# Side-chain changes in a minibinder against the RNA polymerase sigma factor RpoE from Myxococcota

Target sequence: MGNASALVCNLHSSPMTDARLEHHYRQHFAYVWKSARRLGVSEVDADDVVQEAFLVARDLLDAKSPADVRSFLFGVLYNVVRRHRRRLKSSRENTNAVDDLPDASAPGPTSSTDRREAVRLLERLLALLNDEQRAVFVLAEIEQKKLREIGQILGIPPNTAASRLRLARTKLAEAAHRIQAQEGWRSR

Starting binder sequence: MSSVERAKRLFVEQLPKAFASSPGGSSPLVEILRAAKEAVKKDPSLSKEDKEEIMKILDDMLDWLLS

Predicted structure:
Amino acid sequence: MGNASALVCNLHSSPMTDARLEHHYRQHFAYVWKSARRLGVSEVDADDVVQEAFLVARDLLDAKSPADVRSFLFGVLYNVVRRHRRRLKSSRENTNAVDDLPDASAPGPTSSTDRREAVRLLERLLALLNDEQRAVFVLAEIEQKKLREIGQILGIPPNTAASRLRLARTKLAEAAHRIQAQEGWRSR
Amino acid sequence: MSSVERAKRLFVEQLPKAFASSPGGSSPLVEILRAAKEAVKKDPSLSKEDKEEIMKILDDMLDWLLS
């Protein structure tokens, strides 16, 4: 359970602040973890990224309304994910600056009839988006947020969110056409 | 065509149309998948067993999107 106690042991905070962090962690861990995965964080790195997000959020939650904690956590997570990706890019440049993309959808099961393959298709489509496009797409298409809300969560103007969403949708429509051509599906 | 390929096809073929006609509002991905489920239910060419299998795959995709 690498649990809430381990998460807060370095905080030097009051027992009440620790209890609030533990409550938010228990209530929202799964959401933040899944959001990290949707934002392209590998399964191996997701626990560390999520822990960092809750530590950053602790310092800010005392000043924020808990009524929309998940949206707040998503915004914190997004910034942590971007920092995490910059760290990964810097590490590659230090060791071997090769743009080798390991298949982010590297399968556990290898069967072509595996039911999880359809879900992996969704994951592969998200992987085509850059970080900014992916965040807007997840909030709009999966969490069904309006552009104004997306702007507040990500700290961007609503018109910027709209432009990123349009680009994301275009990329996915183009990918859909490529998949159809490659598969040779005969009729609709 | 396997049930997995059928589910993927039902989803992928609708993406360009859905995004071209959806400037805002409800999520096109969820609506595509819900419409695909309805189309499967009504398809007389599919056996009961095939319908159930395709429906489970479409539900897995919906669960990923909505949960």

All structures here were modelled rather than measured, so every effect on binding should be read as a prediction.

## Step 1: F11L/W64N/L65I

F11L/W64N/L65I scored far below the starting design, which remained the running best. In the binder's third helix, W64 had lain against target R38, V119, L122, E123 and L126, and L65 against target I142. F11, in the first helix, had also touched target L122. The variant could not be placed reliably on the target. A small, polar asparagine would cover little of the tryptophan's largely nonpolar site, although the leucine and isoleucine may also have contributed.

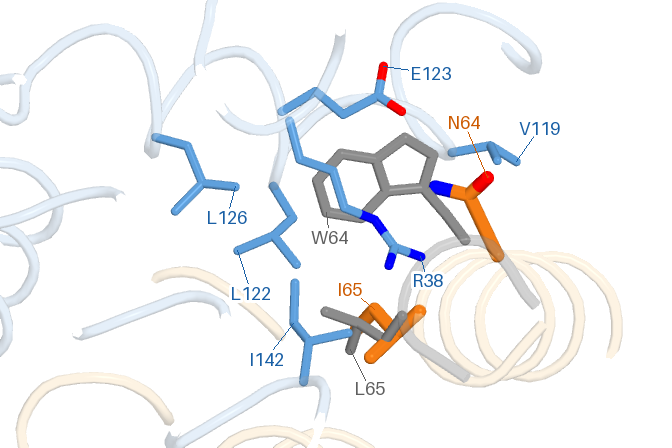
W64N and L65I are shown with old side chains in gray, new ones in orange, and target residues including R38, L122, L126 and I142 in blue. In every panel, a dashed line is a polar contact in that particular model; the discussion ignores those that don't recur across predictions.

## Step 2: M1Q/F19W/K56R/L66W

With M1Q/F19W/K56R/L66W, the modelled interaction became much weaker. At the end of the first helix, W19 kept the phenylalanine's contacts with target F137, R169 and L172 and added E141. Binder K56 had packed against target R115, whereas R56 merely brought a like charge close to it, a possible source of repulsion. Near the binder's ends, Q1 lost a faint contact with target W185 and W66 only brushed target R38.

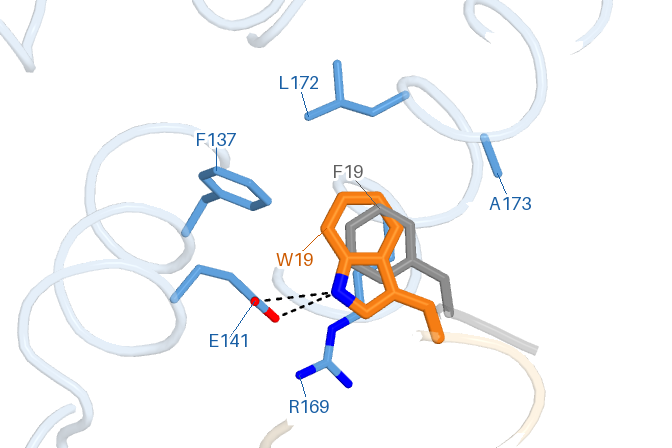
F19W is shown among target F137, E141, R169 and L172.

## Step 3: E13Y/Q14Y/W64F

E13Y/Q14Y/W64F was expected to be a much weaker binder than the running best. F64 kept most of the tryptophan's partners but no longer reached target L126. Y13 only grazed target Q180, against which the glutamate had packed, and position 14 made no lasting contact with either side chain. The smaller ring may have underfilled its site, though these losses seem modest for so large a fall.

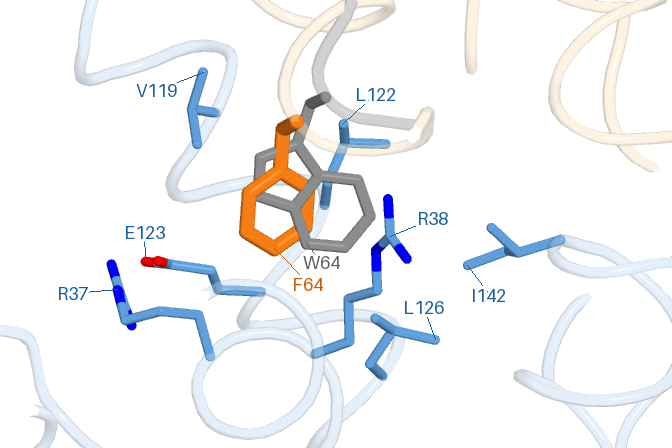
W64F is shown with target R38, V119, L122, E123 and L126.

## Step 4: E13V/Q14M/F19W/S27R

E13V/Q14M/F19W/S27R scored about level with the running best and was not kept. V13 still touched target Q180, and M14 stayed clear of the interface. In the loop after the first helix, R27 gave up the serine's hydrogen bond to the backbone of target E141. W19 again lay against target F137, R169 and L172. Tryptophan could evidently fit there, which suggests that F19W alone did not explain the second step.

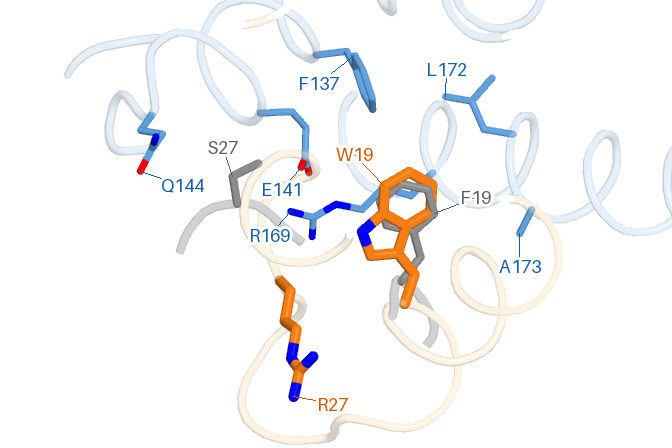
F19W and S27R are shown near target F137, E141, Q144, R169 and L172.

## Step 5: V12N/L29W/K56D

By the score, V12N/L29W/K56D was far inferior. Binder V12 had packed against target A176, I179 and W185, but asparagine kept only W185, and nearby P16 lost target A173 and A176. In the second helix, W29 extended beyond target F137 to L122, L125 and L172, while D56 hydrogen-bonded to target R115 through its backbone. A polar amide on a nonpolar patch, or a bulky indole displacing the first helix, could have outweighed these gains.

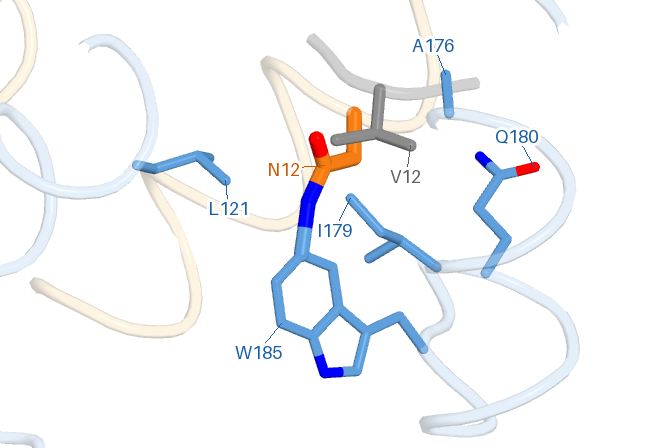
V12N is shown beside target A176, I179 and W185.

## Step 6: L15F/K56L/M61L

The predicted interaction weakened sharply with L15F/K56L/M61L. Binder L15 had touched target A176, K56 had touched target R115, and M61 had rested on target A118 and L122. No dependable arrangement of the complex emerged for the variant. A rigid ring at 15 or a branched side chain in place of the flexible M61 might have fitted poorly, but neither was examined alone.

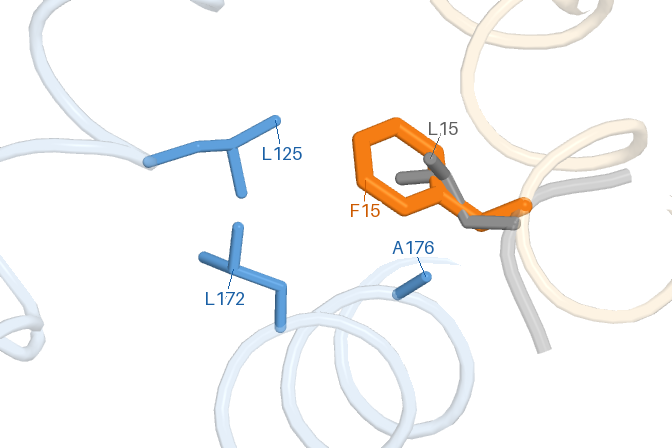
L15F is shown with target L125, L172 and A176.

## Step 7: E13D/S27G/K56A

E13D/S27G/K56A scored above the starting design and became the running best. The shorter D13 hydrogen-bonded to target Q180, where glutamate had only packed. G27 replaced the serine's bond to the target E141 backbone with a backbone-to-backbone bond to target A140. Glycine's flexibility may have let the loop settle, since binder G25 also bonded to target R169 and S26 met target A140 and Q144. A56 scarcely touched target R115 but removed a positive charge beside it.

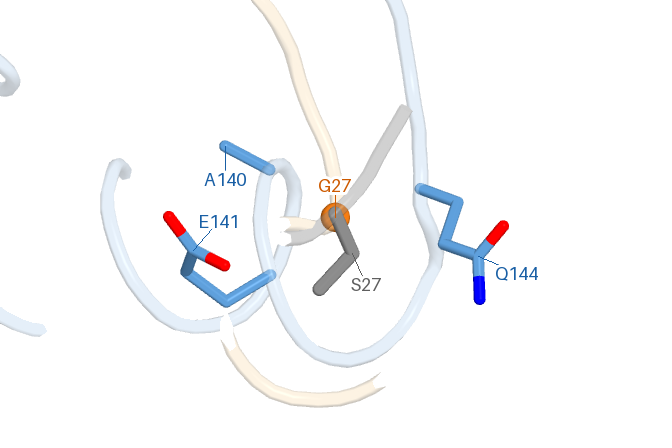
S27G is shown next to target A140, E141 and Q144.

## Step 8: F11M/F19K/V30I/L66I

F11M/F19K/V30I/L66I was expected to bind far more weakly than the new running best. The modelling gave no trustworthy complex. Binder F11 had covered target L122 and L125, and F19 had occupied the site formed by target F137, R169 and L172, whereas V30 and L66 had been marginal. Losing both rings was the likelier cause, particularly as lysine would bring a positive charge to a nonpolar site bordered by arginine.

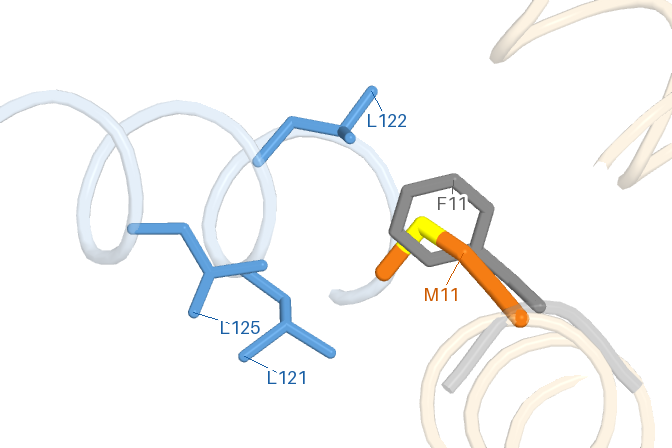
F11M is shown against target L121, L122 and L125.

## Step 9: R9A/F19L/L65V

R9A/F19L/L65V left the modelled interaction essentially unchanged and was not carried forward. L19 kept target F137, R169 and L172 and added A173, suggesting that this site needed nonpolar bulk more than an aromatic ring. A9 still touched target W185, without the arginine's like charge near target R188. V65 lost target I142 but retained its backbone hydrogen bond to target R38.

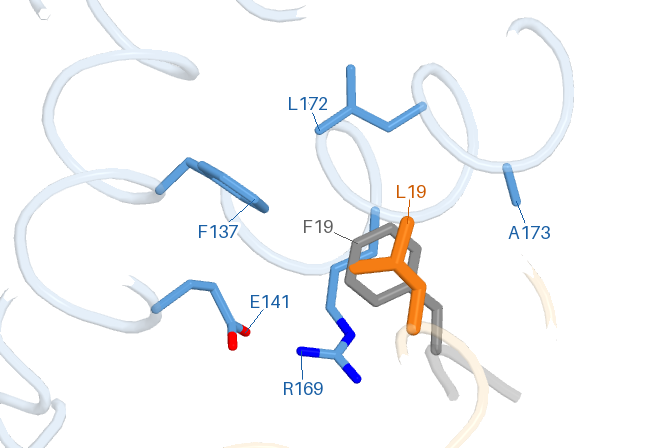
F19L is shown among target F137, R169, L172 and A173.

## Step 10: R9N/V12L/P16K

The modelled interaction grew stronger with R9N/V12L/P16K, which became the running best. All three changes lay along the first helix. N9 kept target W185, shed the like charge near target R188, and hydrogen-bonded to target Q180 and the R186 backbone. The longer L12 retained target A176 and I179, losing W185 but reaching L121 and Q180. K16 stayed against target A176 and H177 and added hydrogen bonds to Q180 and S187, which proline's side chain cannot make. Fuller packing and better polar pairing may both have helped.

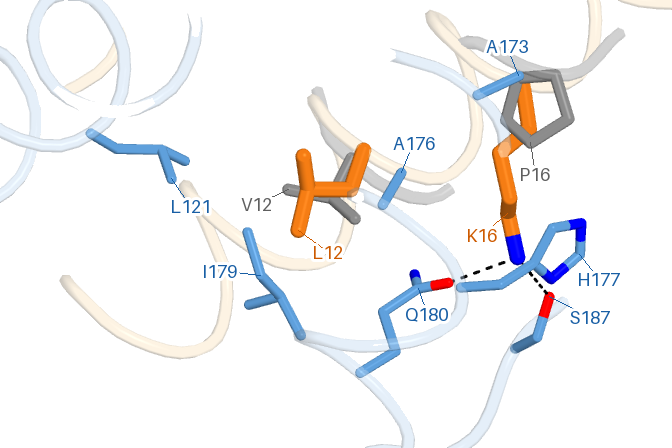
V12L and P16K are shown with target L121, A176, H177, I179, Q180 and S187.

## Step 11: E5D/F11V/L15F/D60Q

E5D/F11V/L15F/D60Q fell far below the running best in score. Binder F11 had spanned target L121, L122 and L125, but the short valine made no lasting contact. F15 reached target L122 and L125 as well as L172, while binder L29 lost target F137. Neutral Q60 gave up the salt bridge to target R115, and D5 kept target W185. The ring at 15 apparently could not offset the losses, and may itself have disturbed the packing.

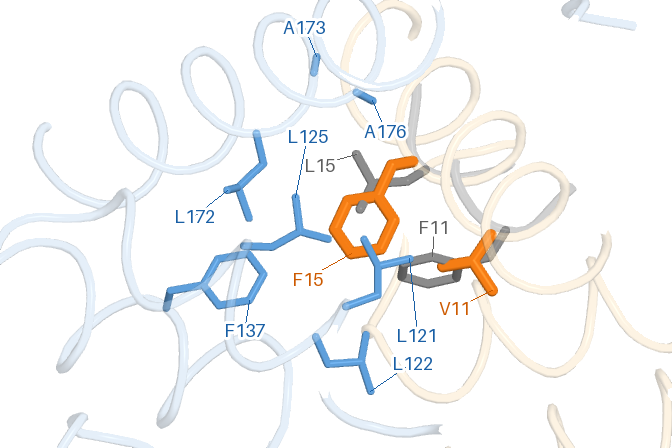
L15F and F11V are shown near target L121, L122, L125 and L172.

## Step 12: V4Q/E5L/L65M

V4Q/E5L/L65M was inferior by the score, though the drop was not severe. Binder V4 had packed against target D114, E117 and A118; glutamine packed only against E117 and hydrogen-bonded to the A118 backbone. L5 lost the glutamate's contact with target W185, as did binder M1. M65 preserved the leucine's contacts with target R38 and I142, so a looser fit at the binder's N-terminus seemed the better explanation.

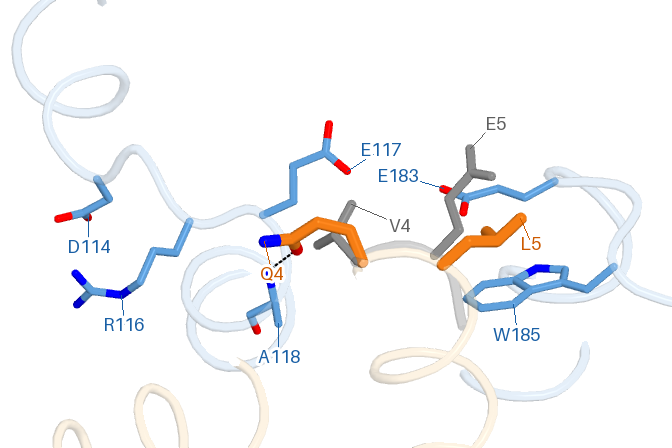
V4Q and E5L are shown with target D114, E117, A118, E183 and W185.

## Step 13: L12K/K16M/S26D/L29D

A much weaker binder was expected from L12K/K16M/S26D/L29D. Its position on the target could not be modelled with confidence. Charges replaced L12, which had lain on target L121, A176 and I179, and L29, which had lain on target F137 and I142. Burying them would probably be costly, and D29 would also sit near target E141. The side chains that had hydrogen-bonded from position 16 to target Q180 and S187, and from 26 to target R169, were replaced as well.

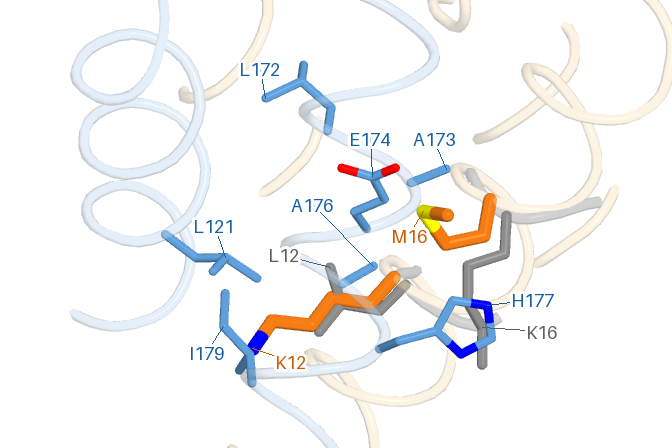
L12K and K16M are shown near target L121, A176, H177 and I179, with the variant laid onto the earlier design's pose.

## Step 14: N9S/K16I/D60E

N9S/K16I/D60E scored much the same as the running best, which was retained. S9 kept the hydrogen bonding to target Q180 but not to R186. I16 still packed against target A176 and H177 without the lysine's hydrogen bonds, and E60 touched target R115 without the salt bridge. These polar links therefore seemed dispensable in this combination, with the nonpolar core intact.

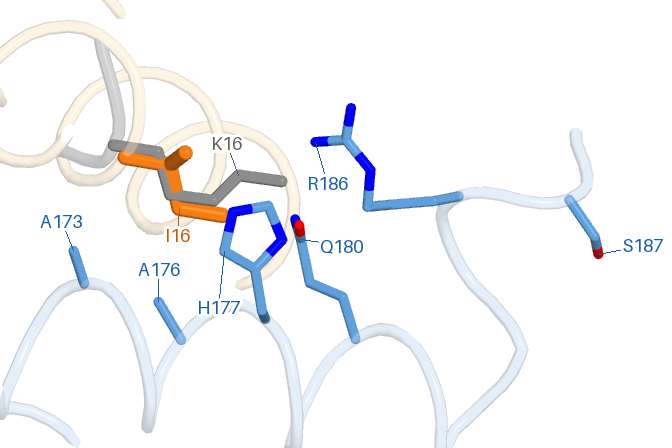
K16I is shown beside target A176, H177, Q180 and S187.

## Step 15: S2T/A20E/I57T/L65V

S2T/A20E/I57T/L65V was superior by the score and became the running best. Neither S2 nor A20 had held a contact. T2 now packed against target S112 and T113 and hydrogen-bonded to the S112 backbone, while E20 touched target A173 and hydrogen-bonded to H177. T57 settled against target R115, which isoleucine had only grazed. V65 again lost target I142, but binder W64 took it up. Since L65V had also appeared in a level result, the new contacts at the edges were the more plausible source of the gain.

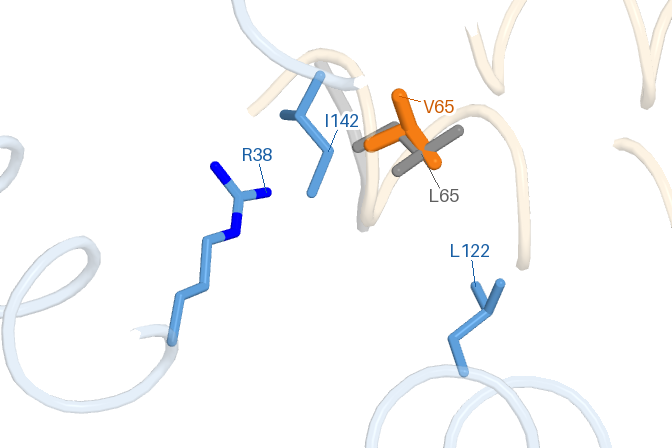
L65V is shown with target R38, L122 and I142.

## Step 16: L12E/F19D/D60E/S67T

L12E/F19D/D60E/S67T made the modelled interaction far weaker. E12 kept target L121 and A176 but lost I179 and Q180. D19 abandoned target F137, R169 and L172 and touched only A173. E60 again lost the salt bridge to target R115, and terminal T67 gained a hydrogen bond to target K34. D60E had been tolerated in step 14, which pointed to the carboxylates in nonpolar sites at 12 and 19.

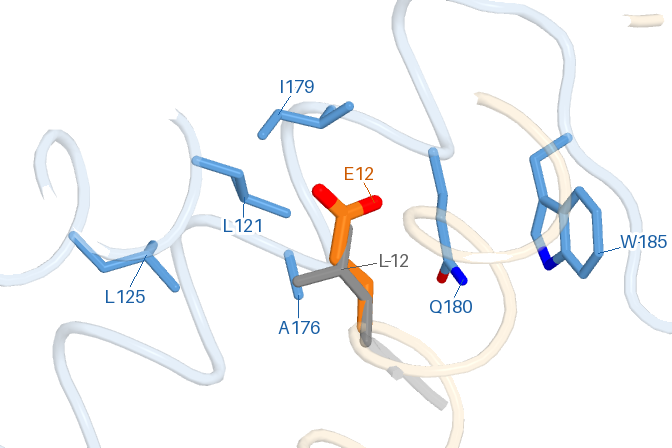
L12E is shown among target L121, A176, I179 and Q180.

## Step 17: L10F/V30A/S67N

The score barely distinguished L10F/V30A/S67N from the running best, and these changes were not kept. F10 reached target R188, where leucine had made no stable contact. A30, like the valine, only skimmed target E141 and Q144, and N67 remained loosely beside target K34. All three positions appeared peripheral.

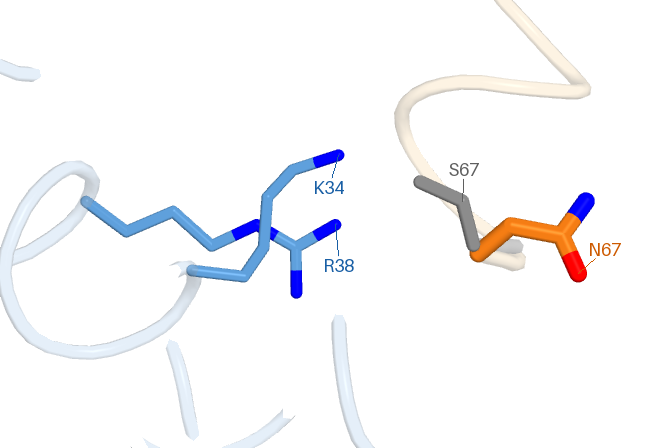
S67N is shown near target K34 and R38.

## Step 18: K8E/L12Q/D43N/S67P

K8E/L12Q/D43N/S67P was expected to be a far weaker binder. Binder K8 had stretched across target E117, A118, L121 and W185, but glutamate kept only L121, perhaps repelled by E117. Q12 retained only target A176, consistent with the poor showing of every variant that had a polar residue there. Binder T2 and V4 also lost target T113. Neither N43 nor P67 made a lasting contact.

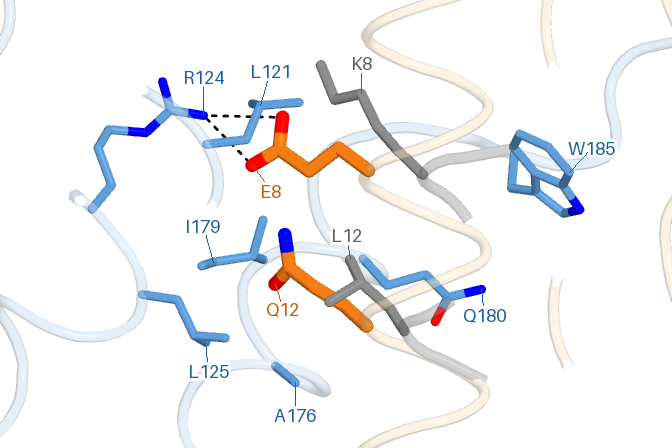
L12Q and K8E are shown with target L121, A176, I179, Q180 and W185.

## The resulting design

The best design came from step 15 and carried S2T/R9N/V12L/E13D/P16K/A20E/S27G/K56A/I57T/L65V. It scored far above the starting design, and its interface was modelled with confidence.

Final binder sequence: MTSVERAKNLFLDQLKKAFESSPGGSGPLVEILRAAKEAVKKDPSLSKEDKEEIMATLDDMLDWVLS

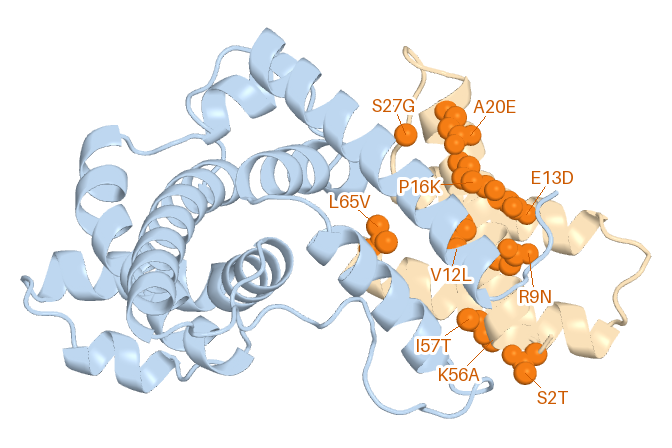
The whole final complex is shown with the target in pale blue, the binder in pale orange, and side chains that differ from the start as orange spheres.

## What the predictions favor against RpoE

The predictions favored a nonpolar core, although changes were always made in groups and individual roles remain inferences. On the binder's first helix, this meant phenylalanine at 11 against target L121, L122 and L125, leucine at 12 against target L121, A176 and I179, and leucine at 15 against target L172. Position 19 suited a large hydrophobe against target F137, R169 and L172, with leucine and tryptophan tolerated in place of phenylalanine. Binder L29 on target F137 and I142, M61 on target A118 and L122, and W64 between target R38 and L126 completed the core.

Around it, the higher-scoring designs had hydrogen-bonding side chains at binder positions 9, 13 and 16 facing target Q180, threonine at 2 near target S112, glutamate at 20 near target H177, and glycine at 27 in the loop. They kept binder V4 and K8 along target D114 to L121, and had alanine at 56, threonine at 57 and aspartate at 60 beside target R115. Individual polar links were more negotiable than the core.

The changes to avoid, on these predictions, were polar or charged residues at binder positions 12, 19 and 29, smaller side chains at 11 and 64, and extra bulk at 15 and 29. Like charges facing target R115 or E117 were also suspect.